# Nanobody contacts on a bacterial single-stranded DNA-binding protein

This site posed a problem of mixed chemistry: a binder had to cover hydrophobic side chains on strands and a tryptophan-bearing loop while accommodating a charged helix beside them. The target was a single-stranded DNA-binding protein from an unclassified bacterium, and the binder was a nanobody. All structures and binding outcomes here were computed, and none was tested experimentally.

Target sequence: MSTMRNSVILIGRPGAEPETRTFNDNRIITRFSLAVNETHRNANHEQVKDTQWFNVVAWDKTAERVALAVKKGKRIAIDGALRNNEWTDSNGQRHQSTEIHLNNFILLDWGKEQND

Starting nanobody: EVQLVESGGGLVRAGGSLRLSCAASLRNSSEDLDAFGWFRQDPGKEREFVAAINWDSNFTSYPDSVKGRFTISKDNARNAVYLQMNNLKPEDTAVYYCAVQLLNSKKKKLKYYWGQGTQVTVSS

Modelled complex:
Amino acid sequence: MSTMRNSVILIGRPGAEPETRTFNDNRIITRFSLAVNETHRNANHEQVKDTQWFNVVAWDKTAERVALAVKKGKRIAIDGALRNNEWTDSNGQRHQSTEIHLNNFILLDWGKEQND
Amino acid sequence: EVQLVESGGGLVRAGGSLRLSCAASLRNSSEDLDAFGWFRQDPGKEREFVAAINWDSNFTSYPDSVKGRFTISKDNARNAVYLQMNNLKPEDTAVYYCAVQLLNSKKKKLKYYWGQGTQVTVSS
Repeated sequence: MSTMRNSVILIGRPGAEPETRTFNDNRIITRFSLAVNETHRNANHEQVKDTQWFNVVAWDKTAERVALAVKKGKRIAIDGALRNNEWTDSNGQRHQSTEIHLNNFILLDWGKEQND
Repeated sequence: EVQLVESGGGLVRAGGSLRLSCAASLRNSSEDLDAFGWFRQDPGKEREFVAAINWDSNFTSYPDSVKGRFTISKDNARNAVYLQMNNLKPEDTAVYYCAVQLLNSKKKKLKYYWGQGTQVTVSS
């Protein structure tokens, strides 16, 4: 759940199909990368595009929903929280990764009615 | 099966307000409501996203063209959603469609149902 202290809202497109993993305790995790494109003009009034990539992680029911609904290239809005993961490897080197822990999402490219 | 009934469209002067309503009728469906949305369409163009809300949360999303002027809201008890449209402009003229996204976790599928649309006309 997003709070005033830690809240991220982004609109973007997944770079690949989400990947899902299930653990022994029946915990489910789904991951995908989200491309967020920004367009601005430089000093010469030329259009410049910049793409930021974010790692998105979802757990349990949210992970299941992501696995079913989120598709490469289909625009989504996400609501989540930033989480920093830090560790020290066997060589004494420190590592850091930042992930968005997903609270919810909305698909923005809705399909036509399907009978199934 | 889901049937959607839209209402509240009409003719209004620029600067005015309208409130659209949409109610879903479920006929013994076991599928879960996931999200409701409002879309609009000009003749000859593809449908444009206007507003969406998650059914189990208060998360909403709007494009820049309507943000601050339009508000989506819901009534879970009545399976209904509303679109409050304020400070209307002639470019908001369109047919507005209510839509619902259903999630069936057993079949691992999304389904979409669309209303028949309601006309909104904004005069100068």

Numbering runs sequentially along each chain, without an antibody scheme. Every change was made in the nanobody, on the best design so far, called the baseline.

## CDR3 and its neighboring loops

The first variant combined A to Y at position 35, N to W at 54, Y to L at 112 and Y to V at 113. A35 and Y112 had rested on target W110, N54 had hydrogen-bonded to target N104 and the F105 backbone, and Y113 had grazed target E113. I'd call the set a heavy loser for predicted binding. No reliable pose emerged, possibly because the larger rings at 35 and 54 crowded the interface.

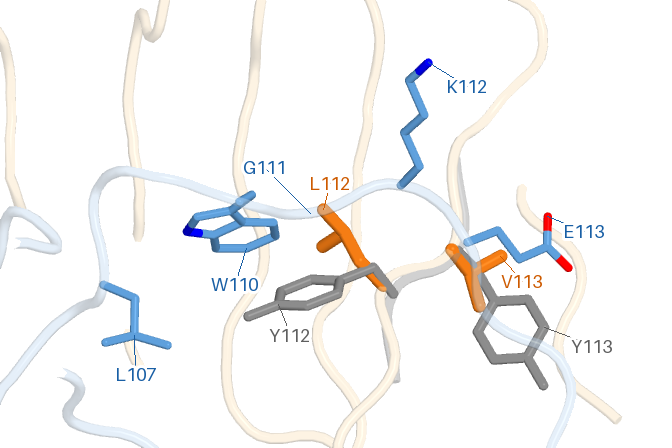
Y to L at 112 and Y to V at 113, overlaid on the earlier pose near target W110 and E113, with old side chains gray, new ones orange and target residues blue. Here and below, any dashes link polar atoms that lie close in one sampled model; a bond that most other predictions lack is treated as absent in the text.

Y to S at position 112 removed a ring that lay against target W110 and G111. Versus the baseline, it was predicted to bind equally well. Serine only brushed that loop, suggesting the ring was dispensable.

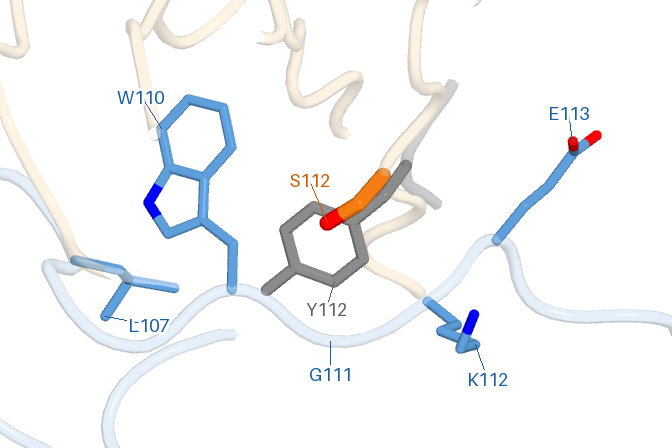
Y to S at 112, beside target W110 and G111.

L to F at position 110 enlarged the residue touching target A69. This variant was modelled as on par with the baseline. Phenylalanine kept that contact, and small gains and losses elsewhere may have cancelled.

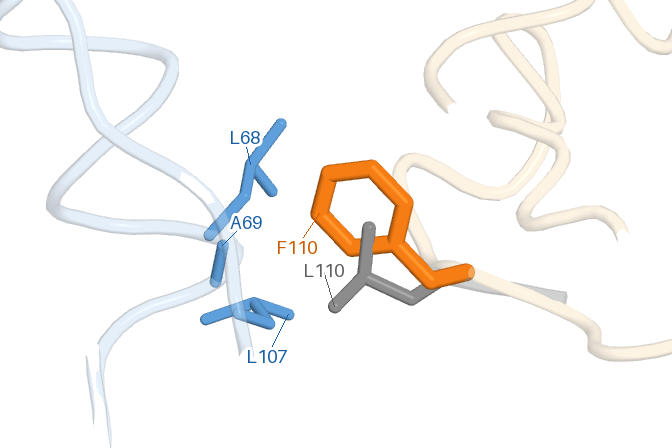
L to F at 110, beside target L68 and A69.

Next came D to E at position 34, N to S at 54, S to K at 57 and Y to F at 112. D34 had formed a salt bridge with target R65, N54 and S57 had hydrogen-bonded to target N104, and Y112 had touched the target loop. I'd call this a loser for predicted binding. The salt bridge survived, but S54 lacked the bond to the target's F105 backbone, K57 bonded to the target's N103 backbone instead, and F112 lost target G111. No single cause could be isolated.

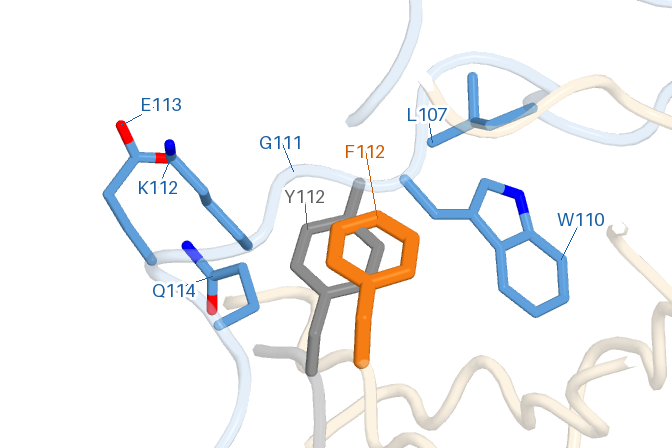
Y to F at 112, beside target W110 and G111.

Another variant made S to N at position 57, Q to L at 101, L to I at 110 and K to N at 111. The first three had contacted target N104, W110 and A69 respectively, while K111 had no lasting partner. Versus the baseline, expected binding was about equal. Those contacts persisted, which probably explains the tolerance, and L101 also reached target L107.

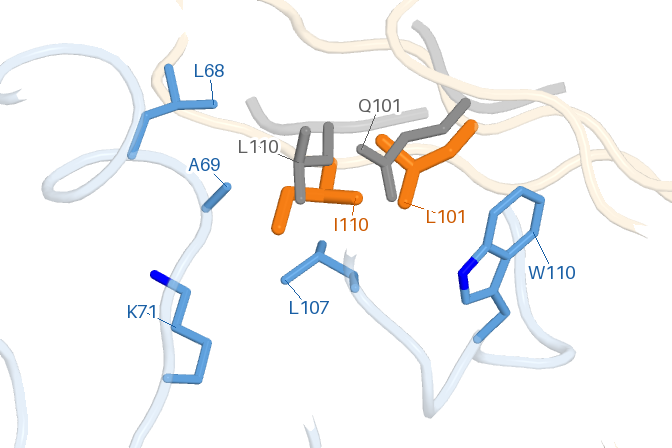
L to I at 110 and Q to L at 101, near target A69, L107 and W110.

A to R at position 52 came with S to H at 105, K to R at 108 and K to T at 111. A52 had sat against target I106, while K108 and, faintly, S105 had met target L68. The variant performed far worse than the baseline in prediction. It had no dependable pose; forcing a long, charged arginine against a hydrophobic strand was one plausible cause.

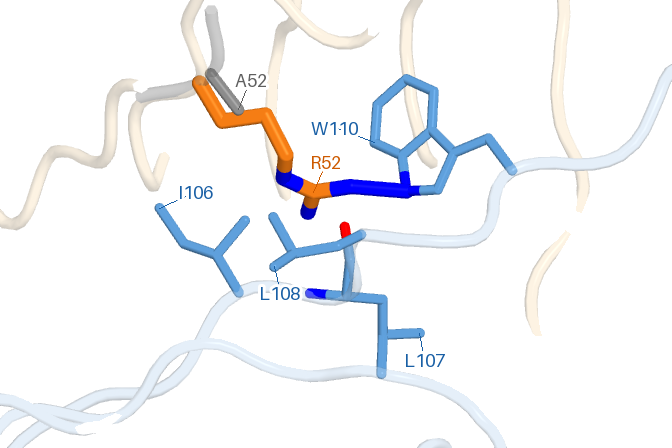
A to R at 52, near target I106 and L108.

## Around the target's tryptophan

A to I at position 35 added bulk to a residue tucked against target W110. I'd call it a loser for predicted binding. Isoleucine also reached target I106, but N54 lost that residue, and nanobody L103 and K108 left target L68. The branched side chain seemed to displace its neighbors.

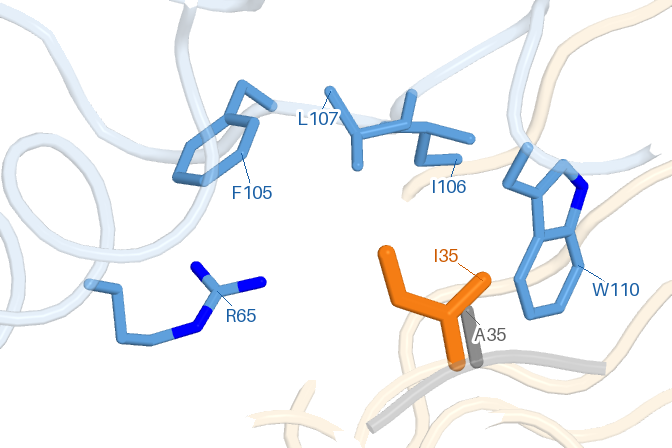
A to I at 35, near target I106 and W110.

V to A at position 100 trimmed a residue that only skimmed target W110. Versus the baseline, it was expected to bind equally well. Alanine skimmed it too, suggesting little depended on this contact.

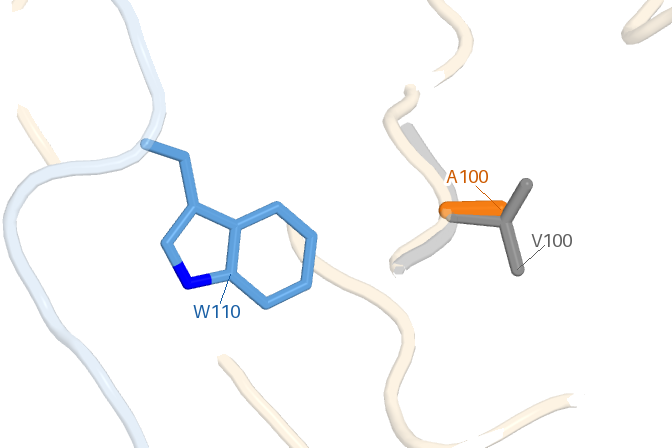
V to A at 100, near target W110.

## The strand face and the helix

F to N at position 59 replaced a ring spread across target A77 to D79 and N104 to I106. The variant was computed to perform far worse than the baseline. Asparagine kept only target D79, apparently being too small and polar to cover the strands.

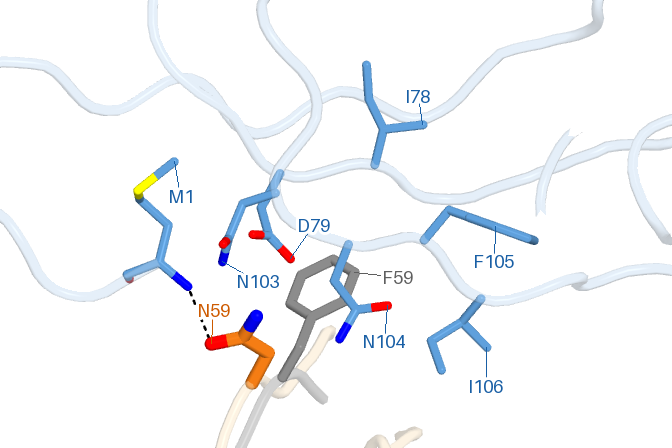
F to N at 59, near target I78, D79 and I106.

D to I at position 34 removed the aspartate paired with target R65. I'd call it a winner for predicted binding, and it became the baseline. Isoleucine lay against the arginine, while nanobody D32 and D56 formed salt bridges to it. The design probably gained nonpolar contact without leaving the charge unpaired.

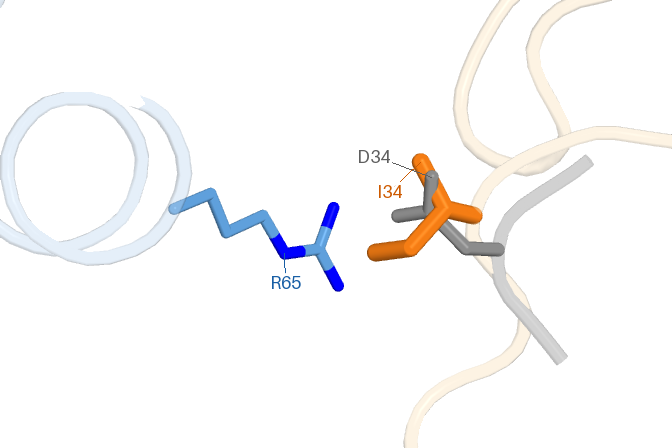
D to I at 34, beside target R65.

The next variant carried F to M at position 36, Q to N at 101, L to I at 103 and Y to S at 112. F36 had grazed target W110, Q101 had by then met target L107 and W110, L103 had touched target R65 and L68, and Y112 had lain on the target loop. Versus the baseline, predicted binding was better, so all four were carried forward. I103 kept both helix contacts, N101 kept target W110, M36 and S112 touched only lightly, and nanobody L110 gained target L107. These shifts did not clearly explain the improvement or single out one change.

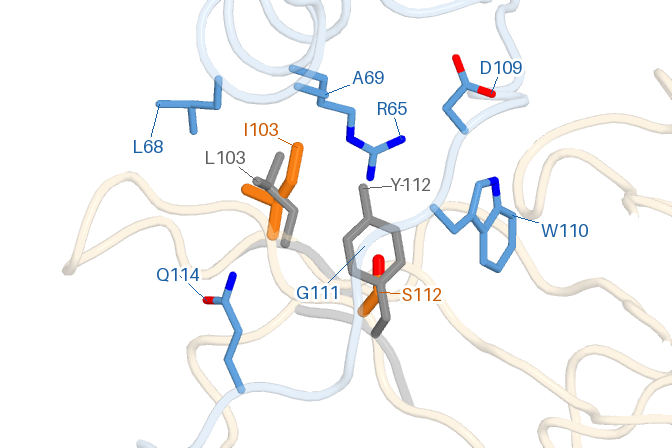
Y to S at 112 and L to I at 103, near target R65, L68 and W110.

## Across the loop, strands and helix

M to R at position 36 was combined with G to N at 37, N to K at 101 and K to G at 108. M36 and G37 had brushed target W110, N101 had rested on it, and K108 had leaned on target L68. The variant was modelled as far worse than the baseline. N37 bonded to the target's L107 backbone and K101 touched target L107 and W110, but R36 found no stable partner and nanobody I34, N54 and L110 each lost a hydrophobic contact. Added charge and bulk may have disturbed the fit.

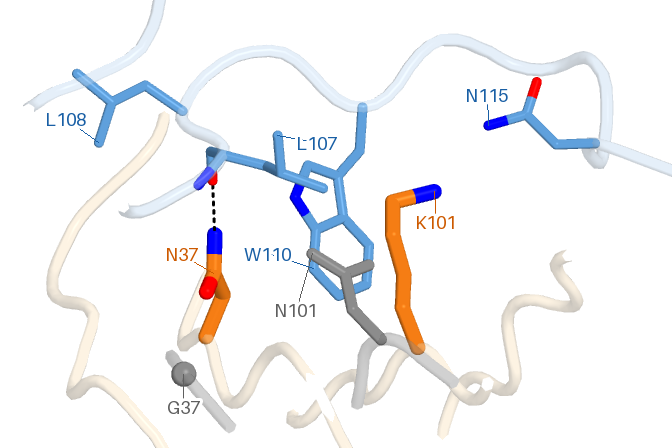
N to K at 101 and G to N at 37, near target L107 and W110.

Then came D to E at position 56, F to L at 59, A to S at 99 and V to G at 100. D56 had paired with target R65, F59 had covered the strands, and A99 and, marginally, V100 had touched target W110. I'd call the combination a loser for predicted binding. E56 kept the salt bridge, but L59 missed target I9 and A77, and S99 and G100 only grazed the tryptophan. Thinner hydrophobic cover was a likely cause, though no change was isolated.

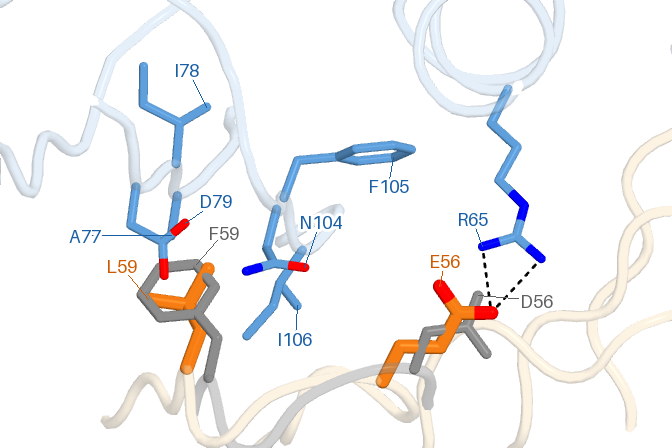
F to L at 59 and D to E at 56, near target R65, I78 and I106.

V to M at position 100 lengthened a residue at the fringe of target W110. Versus the baseline, predicted binding was about the same. Methionine stayed equally peripheral, consistent with the alanine result.

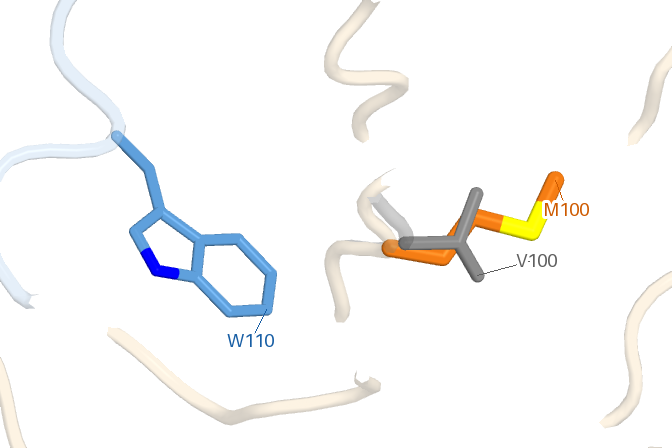
V to M at 100, near target W110.

I to F at position 103 enlarged the residue lying on target R65 and L68. The variant was predicted to perform worse than the baseline. The ring also reached target E64, which formed a salt bridge with nanobody K108. These added contacts left the decline unexplained, though the ring may have fitted the helix poorly.

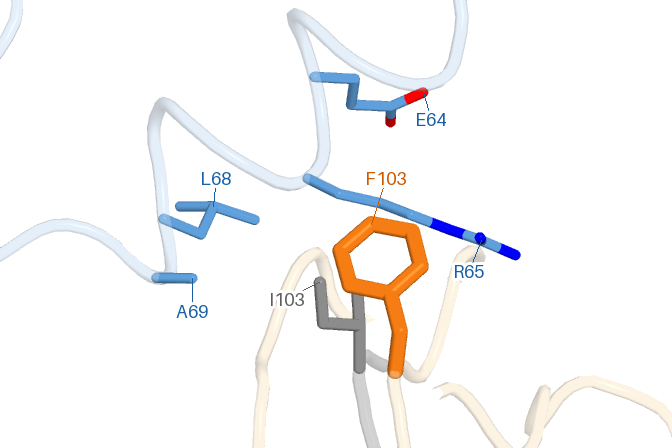
I to F at 103, near target E64, R65 and L68.

I to V at position 53 shortened a residue in glancing contact with target I106. I'd call it neutral for predicted binding. Valine made the same faint contact, so the missing carbon apparently mattered little.

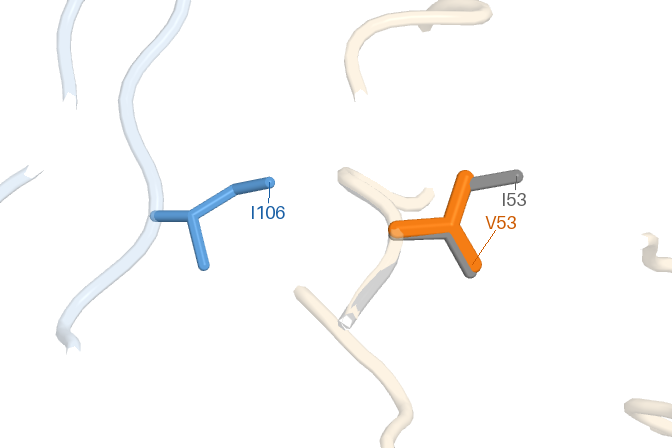
I to V at 53, near target I106.

## The whole interface

The best design carried I34, M36, N101, I103 and S112. Its interface was modelled with confidence, and its predicted binding was far better than the starting nanobody's.

Final nanobody: EVQLVESGGGLVRAGGSLRLSCAASLRNSSEDLIAMGWFRQDPGKEREFVAAINWDSNFTSYPDSVKGRFTISKDNARNAVYLQMNNLKPEDTAVYYCAVNLINSKKKKLKSYWGQGTQVTVSS

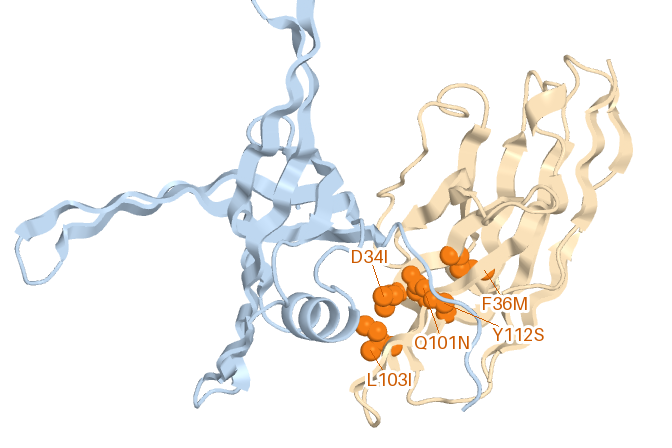
The final complex, with the target pale blue, the nanobody pale orange and side chains differing from the start as orange spheres.

On the target's strands, the predictions favored a broad aromatic side chain at nanobody position 59, with N54 and S57 supplying nearby hydrogen bonds. At the helix, they favored isoleucine at 34 against target R65, an acidic partner such as D56 for its charge, and an aliphatic residue at 103. Around target W110, the favored design kept small A35 and A99 alongside framework F39 and W114. Nanobody positions 53, 100, 110 and 112 tolerated the single changes tried. The predictions argued against a small polar residue at 59, extra bulk at 35, a ring at 103 and, less certainly, new positive charges beside the target's hydrophobic surface.